Q: The target is small ribosomal subunit protein uS8 from the Patescibacteria group: MITDPVSDMLTRLRNALAVRRDVVELPHSNLKEAIANILKREGYLSSVEKTGQVPHAMIRVALAYEHDRPRLRTLRRVSKPGSRVYMKTGEIRPVMSGMGISIISTPNGLMTNREARSRRLGGEVICEIS

The starting binder is this nanobody: QVQLVESGGGLVQAGGSLRLSCAASGFTLDDVRSGWYRQAPGKEREFVAAIYSFNGRTYYADSVKGRFTISRDNAKNTVYLQMNSLKPEDTAVYYCAVAKNLQRVDGDEYDYWGQGTQVTVSS

A model of the two together, with the target as the first chain:
């Protein structure tokens, strides 16, 4: 039983990076797929693929490395089930002086901090990636 | 077969309350973003409320904040909109919508829409 599937996903990615795996496979969910697709679009993952069928579908992500270094370096869970973090559009800050991202759940879907500011949307800060 | 069916609309006097229901069949609401939208005659469809299943976080249009409450019941596979302190300007057809793609979604990117239920608020 997973009470925080975002934290579970981030931990699995972090562990895979520590042992230099090329690919991570996780039980699929629409939430994990959305996060993975944002990470791919932003250059932190090289591929995202849904495999298998419900109820045993998996999401398979390929970790991106550049010159022997992972593009995905840090992953931080921000808003948690006991400690939610919500920000108005004007409170959204760059991550690592713009070298990283945060993923924010907004009325219009999950998006990066830059996208949320551009659309003048606030929301819950799910995680920070750098 | 995937379906969203709204119910609970009707005629009510200003200051009254209604509770809309949106029952989902053919899929589950446990991994989605659900929302309510409304459209008055001659106007564009507008956002009313949304809820994410994974964290229960809700969002509301400014015009309904404090008066409307979105919720869901996973056991009944149903999303609700409790509408209190109704005003004549709340008169519209109310639609529920569900997005399985949780990435950035404008109204046109919802996977499923209901047929709508009429809410009429008289003065």
């Amino acid at each position: 039983m997973i009470t925080d599937p975002v934290s579970d996903m981030l931990t699995r990615l972090r562990n895979a990076l520590a042992v230099r795996r090329d690919v991570v496979e996780l039980p699929h969910s629409n939430l994990k797929e959305a996060i993975a697709n944002i990470l791919k679009r932003e250059g932190y993952l090289s591929s995202v693929e849904k495999t298998g069928q419900v109820p045993h579908a998996m999401i398979r992500v390929a970790l991106a490395y550049e010159h022997d270094r992972p593009r995905l370096r840090t992953l931080r869970r921000v808003s948690k089930p006991g400690s939610r973090v919500y920000m108005k559009t004007g409170e959204i800050r760059p991550v690592m002086s713009g070298m990283g991202i945060s993923i924010i759940s907004t009325p219009n879907g999950l998006m990066t901090n830059r996208e949320a500011r551009s659309r003048r949307l606030g929301g819950e800060v799910i995680c920070e990636i750098s | 077969q995937v379906q969203l069916v709204e119910s609970g609309g009707g005629l009510v006097q200003a200051g009254g309350s209604l509770r809309l229901s949106c029952a989902a069949s053919g899929f589950t609401l446990d991994d989605v973003r659900s929302g309510w939208y409304r459209q008055a005659p001659g106007k564009e469809r507008e956002f009313v409320a949304a809820i994410y299943s994974f964290n229960g976080r809700t969002y509301y249009a400014d015009s309904v904040k404090g008066r409307f409450t979105i919720s869901r019941d996973n056991a009944k596979n149903t999303v609700y909109l409790q509408m209190n302190s109704l005003k004549p300007e709340d008169t519209a057809v109310y639609y529920c919508a569900v997005a399985k793609n949780l990435q950035r979604v404008d109204g046109d990117e919802y996977d499923y829409w209901g047929q709508g239920t009429q809410v009429t608020v008289s003065s």

Where do they meet?

A: Every structure and outcome here is a prediction, with no binding measurements behind it. Numbering runs sequentially along each chain, without an antibody scheme. The nanobody's CDR1 lies by target Ser29 to Leu31 and reaches the target loop from Thr106 to Gly109. CDR2 meets that loop and the strands carrying target Tyr86, Ser105 and Glu124. CDR3 spans target Leu110, the helix from Asn30 to Ile38, and Arg119. The starting design is the first incumbent, the running best from which each variant is made.

Q: What does p.Asp106Thr do in the binder's CDR3?

A: It scores about level with the incumbent, which stays. Binder Asp106 forms a salt bridge with target Arg119, whereas threonine makes no lasting contact. That charge pair apparently adds little here.

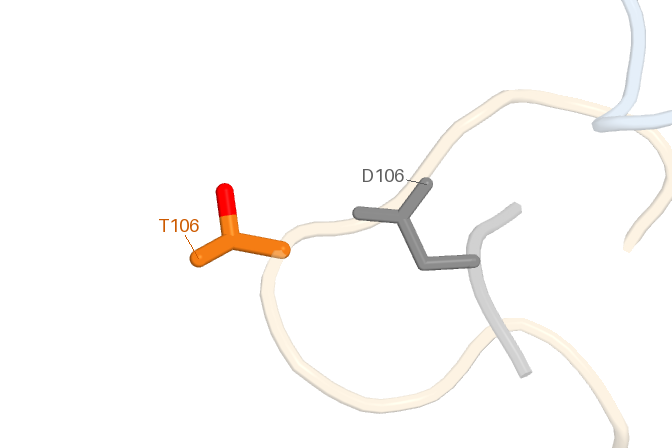
The p.Asp106Thr site, old binder overlaid on the new pose, with the old side chain gray, the new one orange, and no target residue (otherwise blue) near enough to draw. Here and below, any dashes link polar atoms that lie close in one sampled model; the discussion ignores those that don't recur across predictions.

Q: How about p.Asp30Ser, p.Ala99Asp and p.Arg104Leu together?

A: The variant scores far below the incumbent and cannot be placed reliably. Of these binder residues, only Arg104 has steady contacts, lying against target Met111 and Arg119 and hydrogen bonding backbone to backbone with Leu110. Removing its charge from beside Arg119 might look helpful, but its effect cannot be separated from the others.

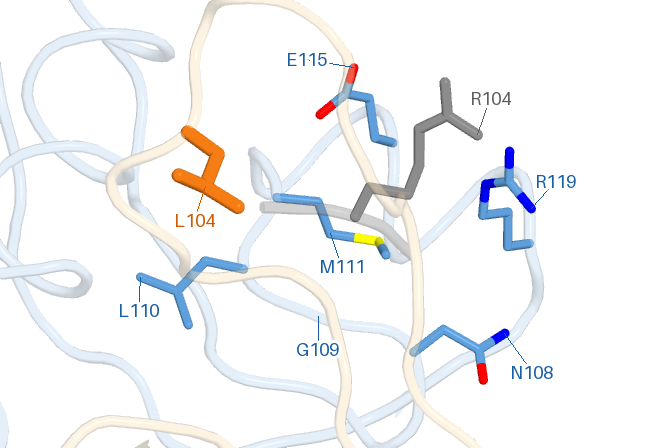
The p.Arg104Leu substitution on the earlier pose, near target Leu110, Met111 and Arg119.

Q: And p.Tyr52Asp, p.Tyr59Arg and p.Val105Arg?

A: These score far below, leaving the pose uncertain. Binder Tyr52 hydrogen bonds to the backbone of target Thr106 and Gly109, and Tyr59 to target Ser105 and the Glu124 backbone, while both rings rest on the surface. Charged replacements probably cannot reproduce that combination. Binder Val105 has no stable contact to lose.

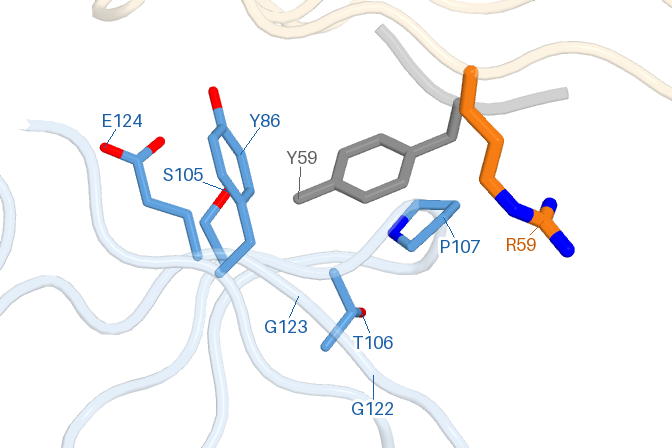
The p.Tyr59Arg substitution with target Tyr86, Ser105, Pro107 and Glu124.

Q: What comes of p.Asp31Thr, p.Phe54Tyr and p.Asn55Trp?

A: The result falls far below the incumbent, with no dependable model of the complex. In the incumbent, binder Asp31 hydrogen bonds to target Asn30 and Leu31, Phe54 nestles against target Leu31 and Ile126, and Asn55 hydrogen bonds to target Glu124. Lost polar bonds or added bulk could each be responsible.

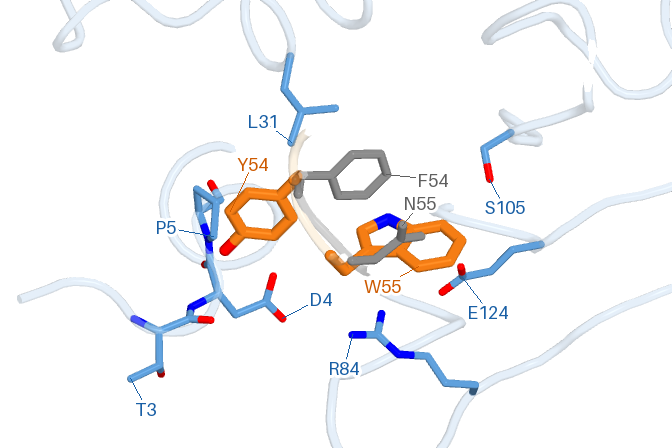
The p.Phe54Tyr and p.Asn55Trp substitutions on the earlier pose, near target Leu31, Arg84 and Glu124.

Q: What about p.Val32Thr, p.Arg33Phe and p.Val105Leu?

A: This variant also scores far below, and its placement is unclear. Binder Val32 only grazes target Asn30, but Arg33 lies along target Asn108 and Gly109 and hydrogen bonds to the Pro107 backbone. A rigid ring may fit that loop poorly, though no substitution is tested alone.

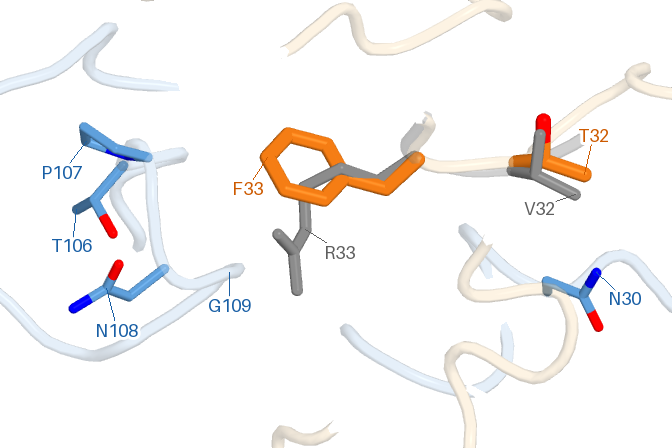
The p.Arg33Phe and p.Val32Thr substitutions on the earlier pose, beside target Asn30 and Pro107 to Gly109.

Q: How do p.Val32Glu, p.Tyr59His and p.Leu102Ile fare?

A: Far below the incumbent, without a trustworthy pose. Histidine is shorter than binder Tyr59 and may not reach target Ser105. Isoleucine branches closer to the backbone than binder Leu102, which fits against target Asn30 and Leu31. Glutamate also adds charge at a marginal contact, so there are several possible causes.

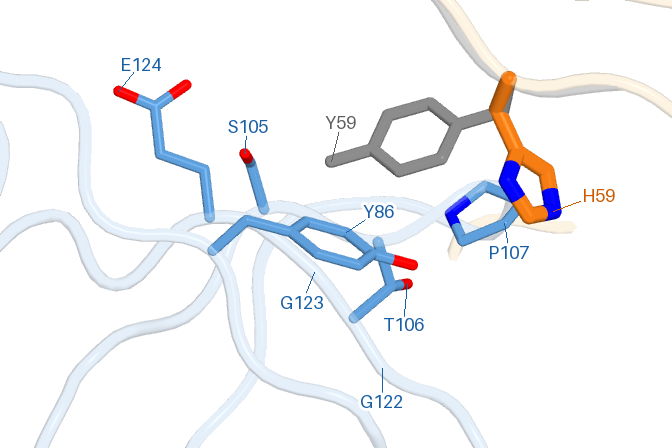
The p.Tyr59His substitution on the earlier pose, near target Tyr86, Ser105 and Glu124.

Q: Suppose the binder takes p.Arg33Ser, p.Tyr52Leu and p.Tyr59Asn?

A: It scores far below, and no clear docking emerges. All these binder positions contact the target stretch from Ser105 to Leu110. Shrinking them together plausibly removes both surface coverage and the reach needed for hydrogen bonds.

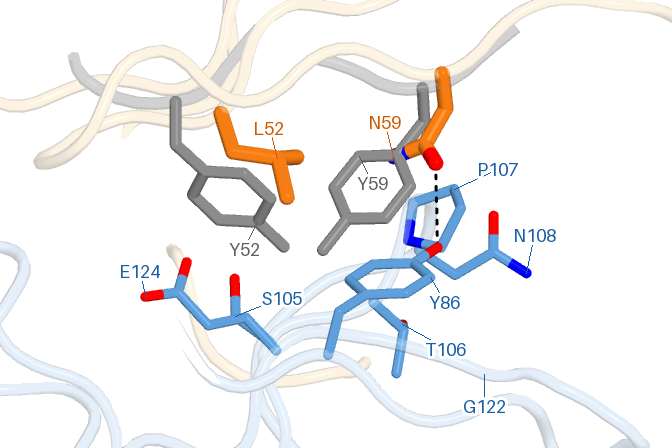
The p.Tyr59Asn and p.Tyr52Leu substitutions with target Ser105 to Asn108 and Glu124.

Q: What happens with p.Asp31His, p.Arg33Leu and p.Arg57Phe?

A: The combination lands far below the incumbent, its pose unresolved. It replaces binder Asp31 at target Asn30, Arg33 at the target's Pro107 loop, and Arg57 against target Tyr86. This result alone cannot say which change matters.

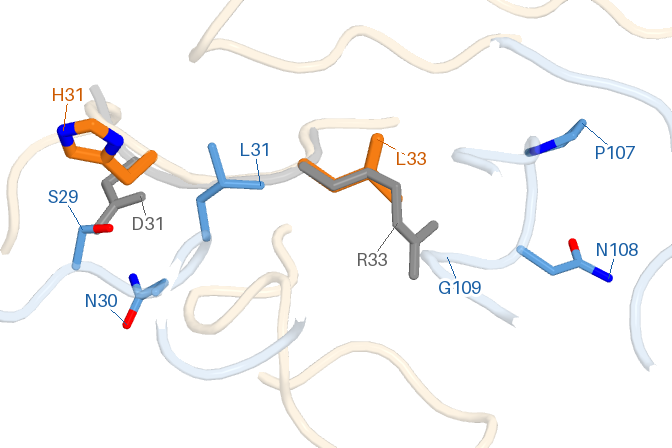
The p.Asp31His and p.Arg33Leu substitutions on the earlier pose, near target Ser29 to Leu31 and Pro107 to Gly109.

Q: And p.Asp31Gln by itself?

A: Alone, it scores far below, and the complex is no longer modelled with confidence. Binder Asp31 accepts hydrogen bonds from the backbone of target Asn30 and Leu31, at the start of a helix. A short, negative side chain suits the exposed amide groups at such a helix end, and the longer, neutral glutamine probably cannot cap it.

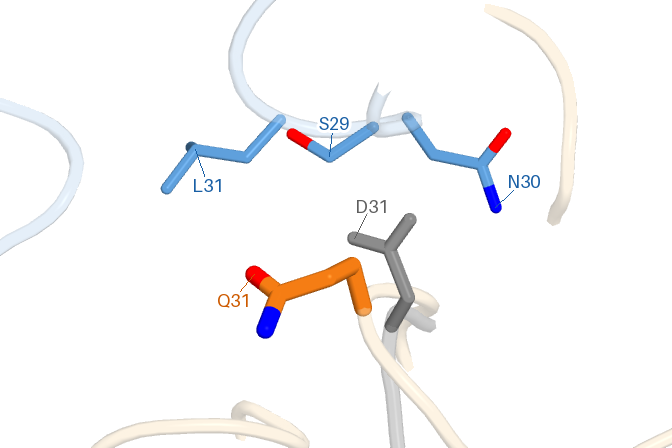
The p.Asp31Gln substitution on the earlier pose, beside target Ser29, Asn30 and Leu31.

Q: Where do p.Arg33His, p.Lys100Met and p.Gln103Leu leave the design?

A: Far below the incumbent, with the placement in doubt. Besides changing binder Arg33, they replace Lys100, which brushes target Asn30, and Gln103, which lies along target Ala34, Asn37 and Ile38. Leucine seems reasonable for that partly nonpolar patch, and the contacts do not identify a cause.

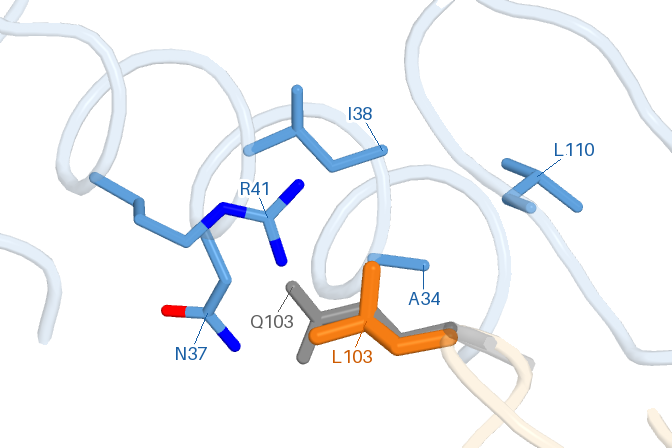
The p.Gln103Leu substitution with target Ala34, Asn37, Ile38 and Arg41.

Q: What about p.Arg33Leu, p.Val105Leu and p.Asp108Glu?

A: This variant scores above the incumbent and replaces it, carrying all three substitutions forward. Binder Leu33 gives up arginine's hydrogen bond and only skims target Thr106 to Gly109. Binder Leu105 gains contact with target Arg41, while Glu108, like the aspartate, has no steady partner. Binder Arg104 gains target Gly109 and stops leaning on Arg119, perhaps easing repulsion between like charges. No single substitution earns the credit, but arginine at binder position 33 is evidently dispensable.

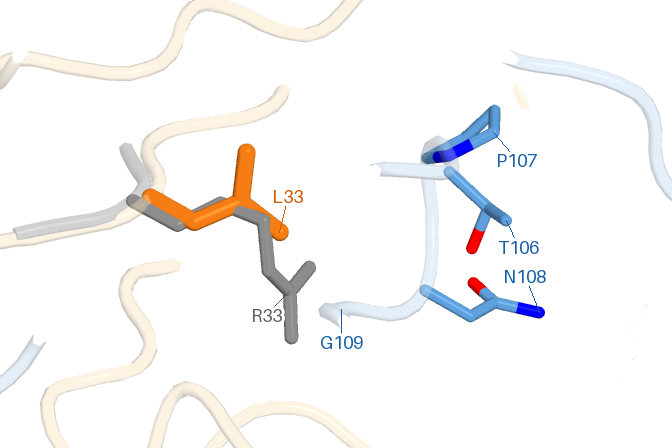
The p.Arg33Leu substitution beside target Thr106 to Gly109.

Q: On that background, how do p.Asp31Glu, p.Gln103Leu and p.Tyr110Val do?

A: They score far below the new incumbent and yield no convincing pose. Glutamate keeps the charge of binder Asp31 but may overshoot target Asn30. The variant also alters binder Gln103 on the target helix and removes Tyr110, which hydrogen bonds to the backbone of target Pro107, so length at position 31 is only one suspect.

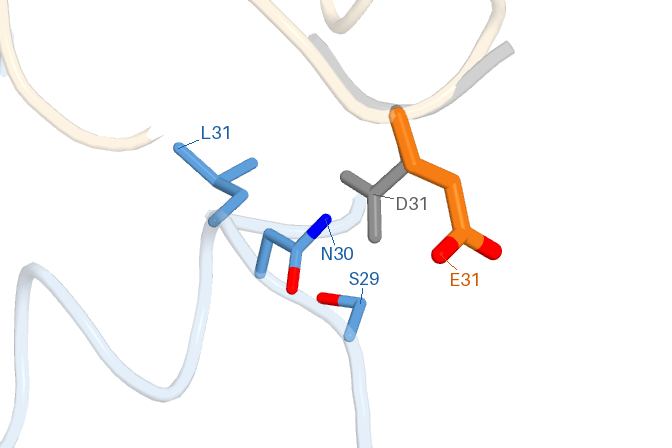
The p.Asp31Glu substitution on the earlier pose, beside target Ser29, Asn30 and Leu31.

Q: And p.Phe54Tyr, p.Tyr59Asn and p.Arg104Gln?

A: That set scores below the incumbent, and the nanobody docks differently. Binder position 54 leaves target Leu31 and Ile126 for Arg69, Pro70 and Arg73. Binder Asn59 hydrogen bonds to the backbone of target Ser97, abandoning tyrosine's site around Ser105, and Gln104 loses arginine's hold on target Asn108 and Gly109. The shift suggests that the original residues collectively help specify the site.

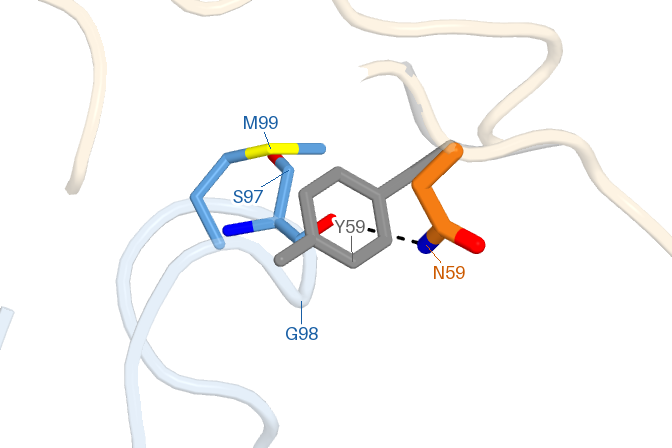
The p.Tyr59Asn substitution, old binder overlaid on the new pose, near target Ser97, Gly98 and Met99.

Q: What does p.Arg57Gly do?

A: It scores above the incumbent and is carried forward. Binder Arg57 rests on target Tyr86, whereas glycine makes only glancing contact with target Arg84 and Glu124. Elsewhere, binder Phe54 gains target Val6, Asn55 gains target Arg84, and Asp106 forms its salt bridge with target Arg119 again. Binder Tyr59 loses contact with target Thr106, and Leu105 with target Arg41. Removing a bulky positive side chain near target Arg84 may let CDR2 settle closer.

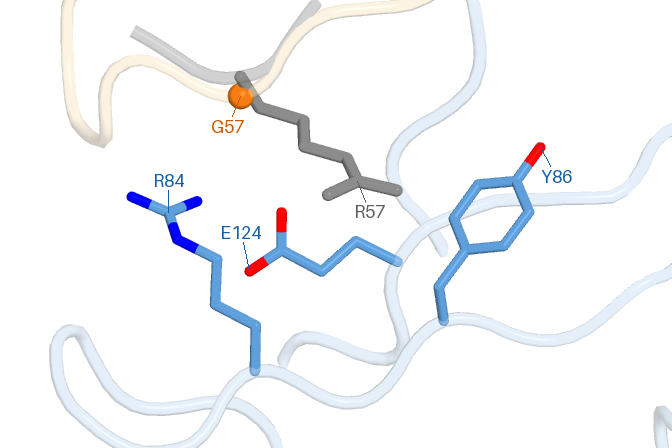
The p.Arg57Gly substitution with target Arg84, Tyr86 and Glu124.

Q: How does p.Leu102Val compare?

A: It scores below the incumbent. Binder Val102 keeps the backbone hydrogen bond with target Leu110 but loses leucine's contacts with target Asn30 and Leu31, and binder Gln103 loses target Asn37. Branching next to the backbone, as in the earlier isoleucine, probably fills this space less well.

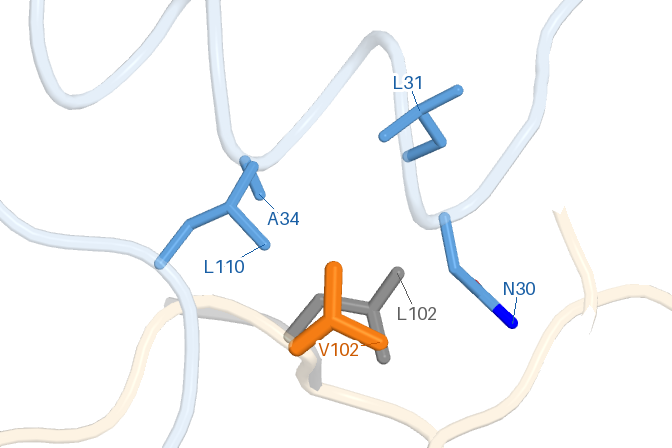
The p.Leu102Val substitution among target Asn30, Leu31, Ala34 and Leu110.

Q: What of p.Asp31Tyr, p.Tyr52Phe and p.Leu105Lys?

A: Together they score far below, with no reliable placement. Binder position 31 loses its helix-capping carboxylate, position 52 loses the hydroxyl that can bond to the backbone of target Thr106 and Gly109, and position 105 puts a positive charge near target Arg119. Any of these could contribute.

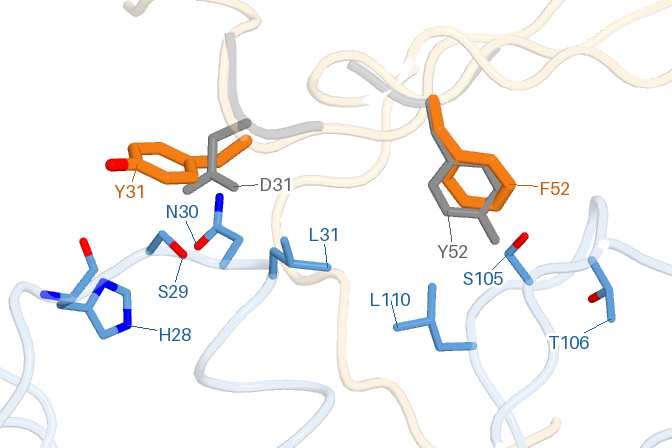
The p.Tyr52Phe and p.Asp31Tyr substitutions on the earlier pose, near target Asn30, Leu31, Thr106 and Leu110.

Q: And p.Arg104Gly on its own?

A: The variant drops far below the incumbent, and its pose becomes uncertain. By now binder Arg104 simply lies against target Asn108, a modest contact that does not explain so large a loss. The side chain may help shape CDR3, though that is conjecture.

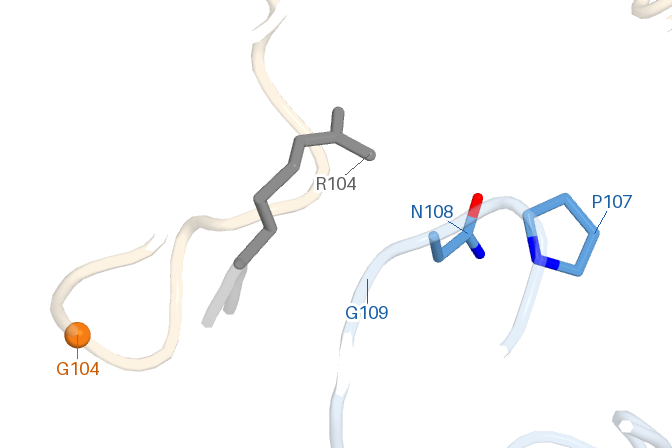
The p.Arg104Gly substitution on the earlier pose, beside target Pro107, Asn108 and Gly109.

Q: What follows from p.Asp31Leu, p.Phe54Glu and p.Gly56Gln?

A: The design scores far below and cannot be docked with confidence. Leucine's side chain cannot make the hydrogen bonds of binder Asp31. Glutamate brings charge to the greasy patch of target Val6, Leu31 and Ile126, and glutamine adds bulk where binder Gly56 just reaches target Arg84. Their separate effects are unknown.

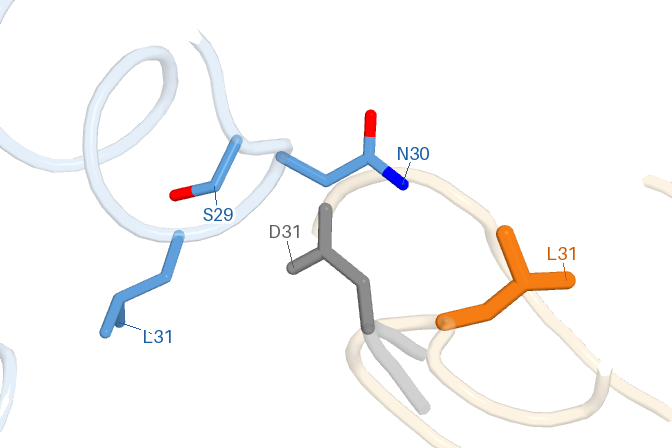
The p.Asp31Leu substitution on the earlier pose, beside target Ser29, Asn30 and Leu31.

Q: Which design is best overall?

A: The incumbent carrying p.Arg33Leu, p.Arg57Gly, p.Val105Leu and p.Asp108Glu. It scores far above the start, and its interface is predicted with confidence.

Its sequence is: QVQLVESGGGLVQAGGSLRLSCAASGFTLDDVLSGWYRQAPGKEREFVAAIYSFNGGTYYADSVKGRFTISRDNAKNTVYLQMNSLKPEDTAVYYCAVAKNLQRLDGEEYDYWGQGTQVTVSS

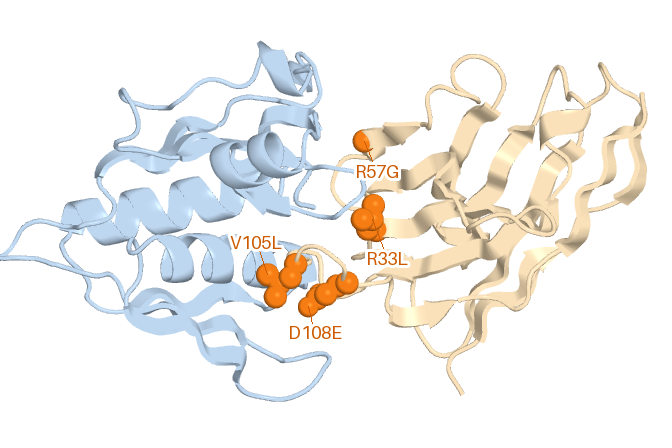
The whole final complex, target pale blue and binder pale orange, with side chains that differ from the start as orange spheres.

Q: What does this target want from a binder?

A: The clearest evidence comes from single substitutions. The predictions favor a short, negative Asp31 on the binder at the target helix beginning at Asn30, Leu102 against target Asn30 and Leu31, arginine over glycine at binder position 104, and glycine over arginine at 57, near target Arg84.

They also favor keeping binder Tyr52 and Tyr59, whose rings and hydroxyls suit the target's Ser105 to Gly109 stretch, and Phe54 on the nonpolar patch around target Ile126. Binder Gln103 along the target helix, Asn55 at target Glu124 and Tyr110 at target Pro107 add further contacts. All of these are changed only in combinations, so their individual importance is less certain. Leucine is accepted at binder positions 33 and 105, and the salt bridge from Asp106 to target Arg119 appears optional in the starting design.

What the predictions disfavor is replacing binder Asp31, shortening Leu102, stripping the side chain from Arg104, or changing several contacting residues at once.